# Fitting a helical minibinder to deoxyribose-phosphate aldolase

A protein surface that mixes charged side chains, nonpolar groups and exposed backbone poses a chemical problem: a binder must cover it closely while replacing the hydrogen bonds it takes away from water. Here that surface belonged to bacterial deoxyribose-phosphate aldolase, and the binder was an 83-residue protein of three helices. All structures and effects on binding came from computation, and none was measured.

Target sequence: MPVPSVPTESAGLAPFIDHTILRPDAQPADVERLCDEARAHAFKAVCVNPIFIPLVAERLAGSPVAPCAVICFPFGADPTAIKADEAEWVVRHGAREVDMVIPIGLLKAGRTAEVRDDIAAVKRACGDALLKVIIETCLLTDDEKVLACRLSQEAGADFVKTSTGFAGGGATVEDVALMRRTVGDGMGVKASGGVRTTEDARRMIAAGASRIGASASVAIVGG

Starting binder: DEEVRRLERSLRRLEARFRRLMEGFKRSRRGDASYRQQLSALQDEMALLASLIRRARELGSREVLQRAMKLMAEMKEEYAKAA

This is the structural model for those sequences.
């Protein structure tokens, strides 16, 4: 799969962007505005907590903008059966994309088969929906980042994603490049956390990102 | 066996989506927002197909794998024309 080239114009960044609101105090009206902005700017997806997926699916009906849910977010520390149930629920209610978090502590403990099986179970629950796996790069060594990406690939995930935005560190050019090198051209890479400007987004795409998670998306595309 | 049938269904749905995208490209102009959206959608389909190919290899599903790889070659060709 070819890695996308960096758009020459800021408006060309819109199809890379998952327009995101994940703060715990987001209200339905905030989510509605997010959807309206995503339609107006032709962003790629709207990324929200699960309870808002029915609202997002309704608000985006007829639009190519994809409803995306995070599941068992931000810790990834829920039992696999619960992750799979939540993935199934959001997909049944209209999510076309799902962002999960790996069980970070199990990765660090060397429980690699369990990490792979966790991801695989969530992917099965996603059906045709696109699965992005957050590895939480700021908590990992480079060897652990490589391992998490390979396990995600073996498990059938469609993307690896850098960060939840809740763990004290976000996307870096170095981490995006490492993840792209690890997974090759056949898998997506999403950069998220701290991407606020047009130049931030351009640097991540140049480093190998094929999706950007951002809340400052209108500013990024020149708004 | 049941997993193989799931892959076959997913492959058929994926191919159907690809054919619809190709029709959309015929109606779009390079530079339009709709063209950029379709190019992005094709990239997503290629990511989903790549995942399906990896799974088909793991399961040893030779027929599914052959069909998926042929489709991927076609998608790559169309992506190169469109990009």
């Amino acid at each position: 799969m070819p890695v996308p080239s960096v758009p020459t114009e800021s408006a060309g960044l819109a199809p890379f962007i998952d327009h995101t609101i994940l703060r715990p105090d987001a209200q339905p009206a905030d989510v509605e505005r997010l959807c309206d902005e995503a339609r107006a700017h032709a962003f790629k997806a709207v990324c929200v907590n699960p309870i808002f997926i029915p609202l997002v699916a309704e608000r985006l009906a007829g639009s190519p903008v994809a409803p995306c849910a995070v599941i068992c977010f931000p810790f990834g520390a829920d039992p696999t059966a619960i992750k799979a149930d939540e993935a199934e629920w959001v997909v049944r209610h209209g999510a076309r994309e799902v962002d999960m978090v790996i069980p970070i502590g199990l990765l660090k403990a060397g429980r690699t088969a369990e990490v792979r099986d966790d991801i695989a179970a969530v992917k099965r629950a996603c059906g045709d929906a696109l699965l992005k796996v957050i590895i939480e790069t700021c908590l990992l060594t480079d060897d652990e980042k490589v391992l998490a990406c390979r396990l995600s690939q073996e498990a059938g995930a469609d993307f690896v994603k850098t960060s939840t935005g809740f763990a004290g560190g976000g996307a870096t050019v170095e981490d995006v490049a490492l993840m792209r090198r690890t997974v090759g051209d056949g898998m997506g890479v999403k950069a998220s956390g701290g991407v606020r400007t047009t130049e931030d987004a351009r640097r991540m795409i140049a480093a190998g990102a094929s999706r950007i998670g951002a809340s400052a998306s209108v500013a990024i595309v020149g708004g | 066996d049941e997993e193989v049938r799931r892959l076959e269904r997913s492959l058929r749905r994926l191919e159907a989506r690809f054919r619809r995208l190709m029709e959309g490209f015929k109606r779009s102009r390079r530079g339009d927002a709709s063209y950029r959206q379709q190019l992005s959608a094709l990239q997503d389909e290629m990511a989903l197909l790549a995942s399906l190919i990896r799974r088909a290899r793991e399961l040893g599903s030779r027929e599914v794998l052959q069909r998926a790889m042929k489709l991927m070659a076609e998608m790559k060709e169309e992506y190169a024309k469109a990009a």

Each mutant was made from, and compared with, the best design so far, called the baseline.

## The face of helix 2

The first mutation was Q to Y at position 37, where the binder's glutamine lay against the target's A42 and P64. Against the target, the tyrosine form was predicted to perform better, and it became the baseline. The ring rested on P64, plausibly because a flat aromatic face suits proline, although the binder's M46 lost contact with the target's P2.

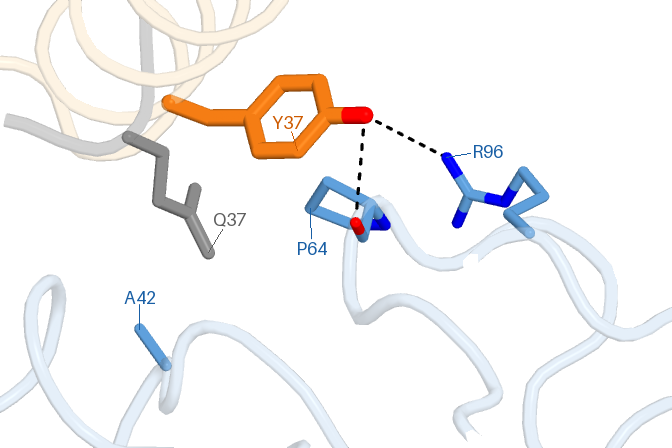
Q to Y at binder position 37 beside target A42, P64 and R96, with the old side chain gray, the new one orange and target residues blue. These views use one predicted model apiece and draw its polar contacts as dashes; the text goes by what most predictions agree on, which may be fewer bonds.

Next came A to D at position 47, whose methyl group touched the target's M1. Versus the baseline, this mutant was predicted to bind far worse, and it was discarded. No reliable complex emerged, but a carboxylate would probably be costly to strip of water beside a nonpolar methionine.

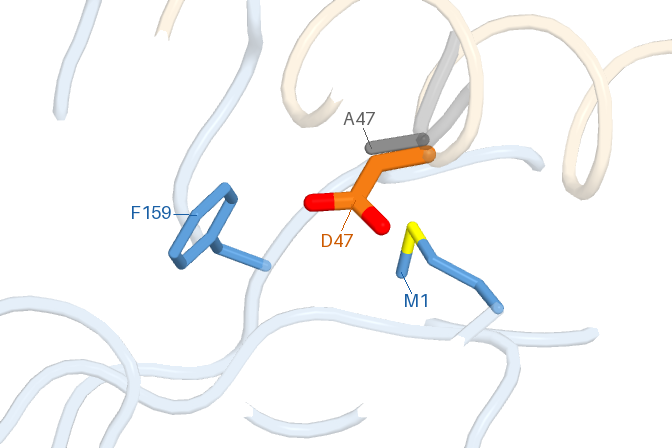
A to D at position 47, overlaid on the baseline pose, with target M1 and F159.

One mutant combined R to Q at position 13, Y to V at position 37 and R to K at position 54. R13, on helix 1, had formed a salt bridge with the target's D128, and Y37 had covered its P64. R54 had leaned on the target's Q153 and hydrogen-bonded to the backbone of Q153, A157 and G186. The expectation from modelling was that these mutations greatly weakened binding, so none was kept. The binder's placement became uncertain, and the loss could not be assigned to any one of them.

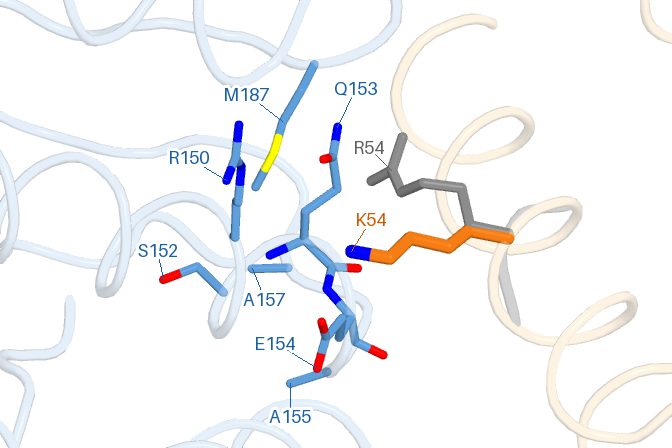
R to K at position 54, overlaid on the baseline pose, with target Q153, A157 and M187.

M to I at position 46 altered a side chain that now lay on the target's M1. In this mutant, modelled binding was diminished, and methionine stayed. Isoleucine still touched M1, but the binder's R54 lost its bond to the target's G186. The branched side chain may have shifted the helix, though the contacts gave no clear explanation.

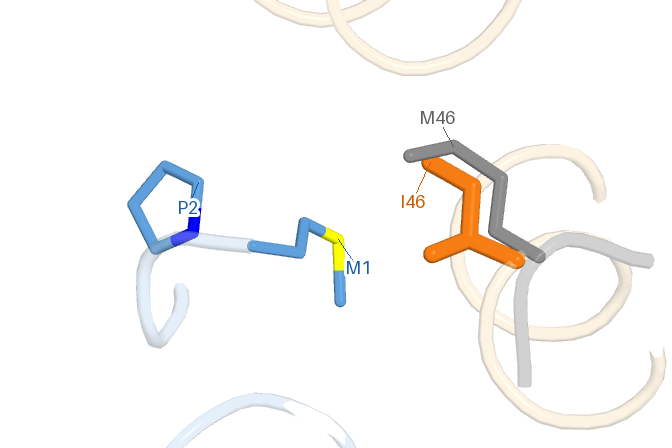
M to I at position 46, with target M1 and P2.

With A to Y at position 47, the alanine beside the target's M1 was replaced again. The computed strength of binding grew greatly, and this mutant became the baseline. Tyrosine kept the M1 contact, reached across the target's F159, G186, M187 and G188, and both touched and hydrogen-bonded to S210. Glycines have no side chains to obstruct a ring, so tyrosine probably filled space that alanine had left empty.

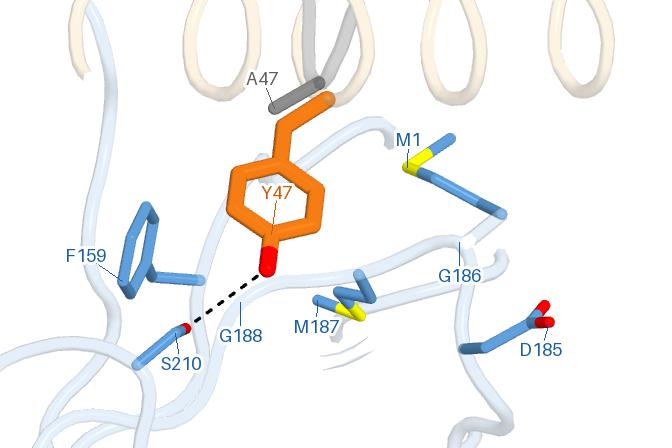
A to Y at position 47, with target M1, F159, G186, M187, G188 and S210.

## Helix 1 and the middle of helix 2

The next mutant carried S to K at position 10, R to H at position 17 and R to Q at position 54. S10 had grazed the target's D128, R17 had formed a salt bridge with it, and R54 had bonded to the backbone of its Q153 and A157. This form was predicted to perform worse than the baseline and was set aside. K10 only brushed the target, H17 made no lasting contact, and Q54 bonded to the target's backbone at Q153 and E154. Losing the salt bridge or the reach to A157 could have been responsible.

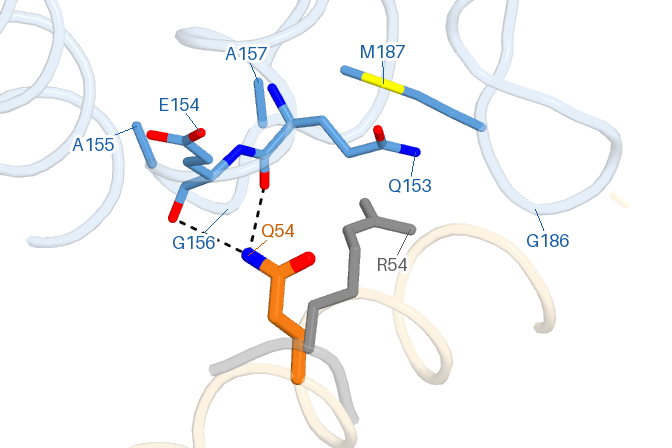
R to Q at position 54, with target Q153, E154 and A157.

Y to K at position 47 replaced the ring lying over the target's F159 and G186 to G188. Versus the baseline, the lysine mutant was predicted to bind far worse, so tyrosine remained. No dependable pose was found. Since aspartate had also fared badly, the site appeared to disfavor charge of either sign.

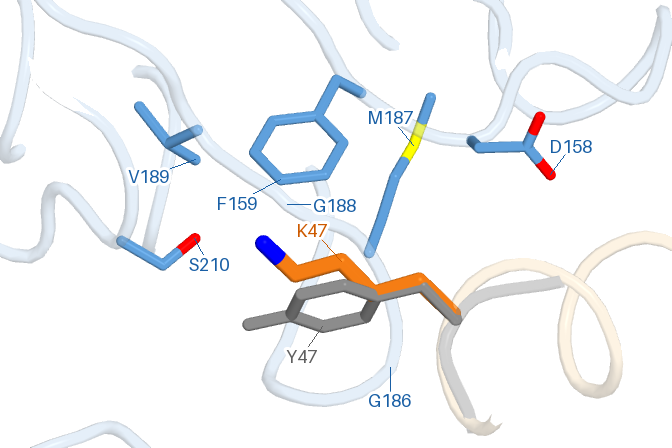
Y to K at position 47, overlaid on the baseline pose, with target F159, G188 and S210.

A to Q at position 41, Y to A at position 47 and E to F at position 58 came together. A41 and E58 had only skimmed the target's K44 and E154, respectively, while Y47 had covered the patch around its F159. The modelling suggested that this combination weakened binding, and it was dropped. Q41 gained a hydrogen bond to the target's K44, F58 found no steady partner, and A47 touched only M1. Given the earlier comparison of alanine and tyrosine alone, the missing ring was the likeliest cause.

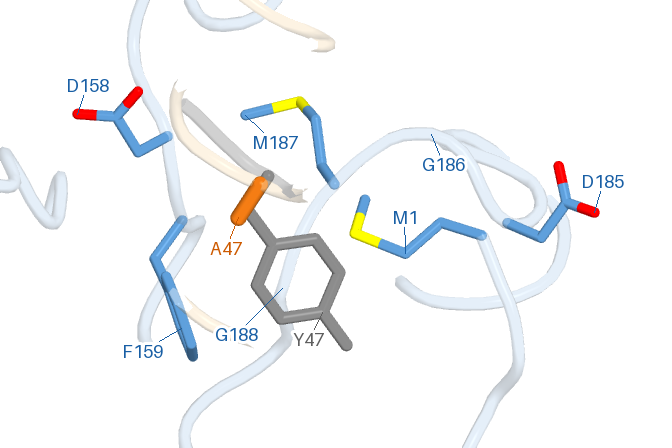
Y to A at position 47, with target M1, F159, G186 and G188.

## The flanks of helix 2 and the contacts of helix 3

Another mutant joined R to M at position 54, E to P at position 58 and Y to H at position 79. R54 had held the target's backbone, E58 had brushed its E154, and Y79, on helix 3, had rested on its P2. Predicted binding was sharply diminished, and the baseline stood. There was no trustworthy complex to inspect. Methionine cannot donate arginine's side-chain hydrogen bonds and proline disrupts helices, but these effects were not separated.

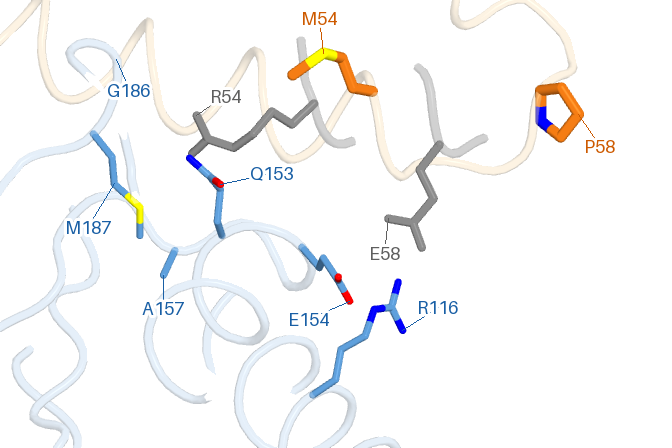
R to M at position 54 and E to P at position 58, overlaid on the baseline pose, with target Q153, E154 and A157.

A to T at position 41, Q to R at position 43 and E to Y at position 58 followed. Q43 had lain on the target's P4, while A41 and E58 had made only their glancing contacts. For this mutant, the computed strength of binding grew, and all three mutations entered the baseline. T41 hydrogen-bonded to the target's K44, R43 spanned its P2 and P4, and Y58 had no persistent contact. The binder's Y37 also engaged the target's K44, while D44 lost its salt bridge to that lysine. The added contacts may have outweighed the losses, but no single mutation could be credited.

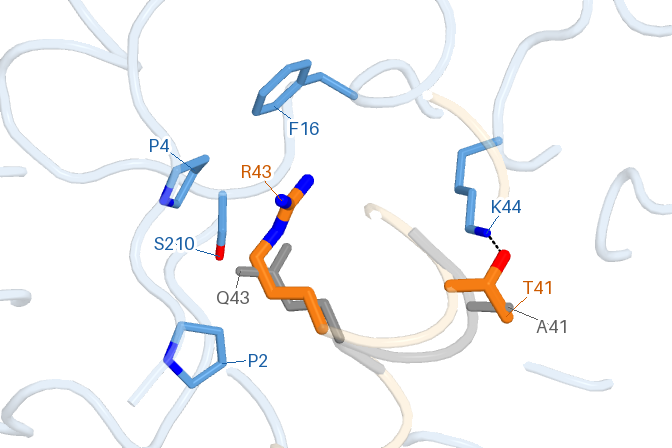
Q to R at position 43 and A to T at position 41, with target P2, P4 and K44.

Y to H at position 37 changed a ring that by now touched the target's P15, A42, F43, K44 and P64, with hydrogen bonds to the backbone there. The histidine form was predicted to perform on a par with the baseline, which kept tyrosine. Histidine retained contact with A42, K44 and P64 and a bond to the F43 backbone, and the binder's D44 regained its salt bridge. A smaller polar ring apparently sufficed.

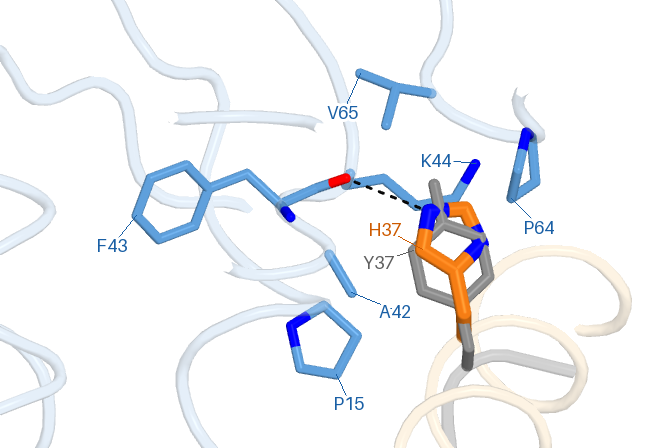
Y to H at position 37, with target A42, F43, K44 and P64.

K to R at position 76 altered a helix 3 residue lying on the target's M1. Versus the baseline, this mutant was predicted to bind about equally well, and lysine was retained. Arginine made the same contact, probably because both side chains offer a long hydrocarbon stem.

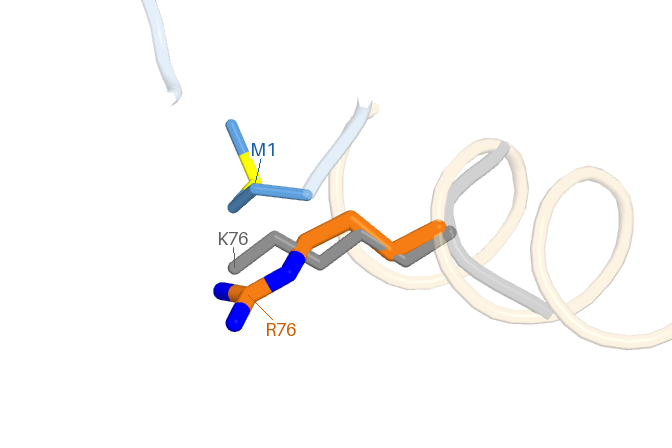
K to R at position 76, with target M1.

L to I at position 48 reshaped a side chain resting on the target's L130 and D158. The computed expectation was that binding was essentially unchanged, so leucine stayed. Isoleucine touched both residues too, suggesting that nonpolar bulk mattered more than the branching pattern.

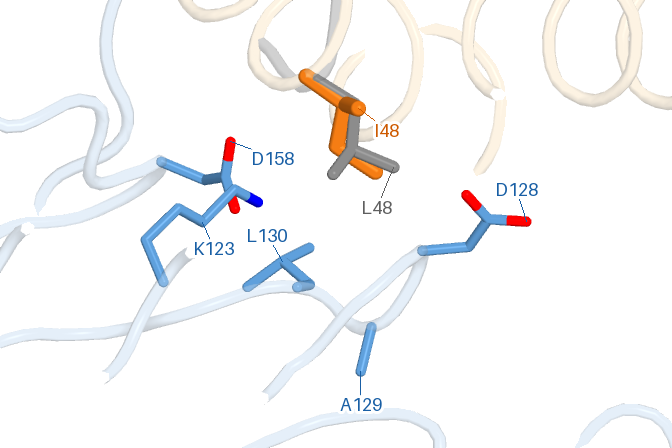
L to I at position 48, with target L130 and D158.

R to I at position 43, R to H at position 54 and K to E at position 76 were then combined. The old residues had contacted the target's P2 and P4, its Q153 and A157, and its M1, respectively. Modelled binding was greatly diminished, and the mutant was not carried forward. Its pose was unresolved, leaving open whether shorter side chains, lost positive charge or both were at fault.

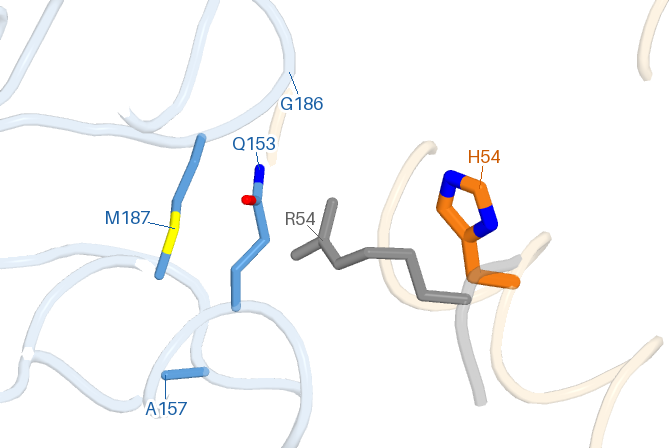
R to H at position 54, overlaid on the baseline pose, with target Q153 and A157.

S to T at position 51 was made together with R to M at position 54 and Y to R at position 79. S51 had bonded to the backbone of the target's G156, R54 to that of Q153 and A157, and Y79 had covered P2. The predicted strength of binding shrank markedly, and the baseline was unchanged. T51 touched the target's G156 and bonded to D158, M54 merely leaned on Q153, and R79 moved to M1. The lost backbone bonds and a general retreat from P2 offered plausible, inseparable explanations.

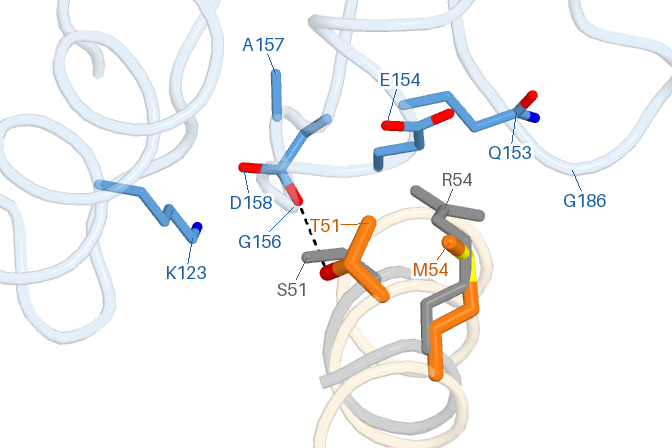
S to T at position 51 and R to M at position 54, with target Q153, G156, A157 and D158.

## What the target asked of a binder

The best design carried Y37, T41, R43, Y47 and Y58. It was predicted to bind far better than the starting binder, with a confidently modelled interface.

Final binder: DEEVRRLERSLRRLEARFRRLMEGFKRSRRGDASYRYQLSTLRDEMYLLASLIRRARYLGSREVLQRAMKLMAEMKEEYAKAA

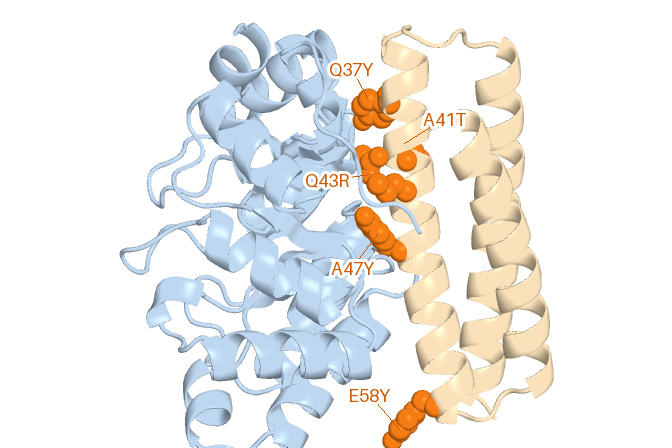
The final complex, with the target pale blue, the binder pale orange and side chains differing from the start as orange spheres.

Above all, the predictions favored tyrosine at binder position 47, covering the target's F159 and G186 to G188 and bonding to S210. At position 37 they favored a polar aromatic ring near the target's P64, with histidine matching tyrosine. Methionine was preferred to isoleucine at 46, whereas 48 accepted leucine or isoleucine and 76 accepted lysine or arginine. T41, R43 and Y58 were supported only as a group.

The modelled interface also included salt bridges from the binder's R13 and R17 to the target's D128, and from its D44 to the target's R211, though none was tested alone. The predictions argued against placing a charge at position 47 and, less directly, against replacing R54. Every mutant lacking that arginine scored as a weaker predicted binder, but each carried other mutations, so the need for a long hydrogen-bond donor reaching the target's backbone remained an inference.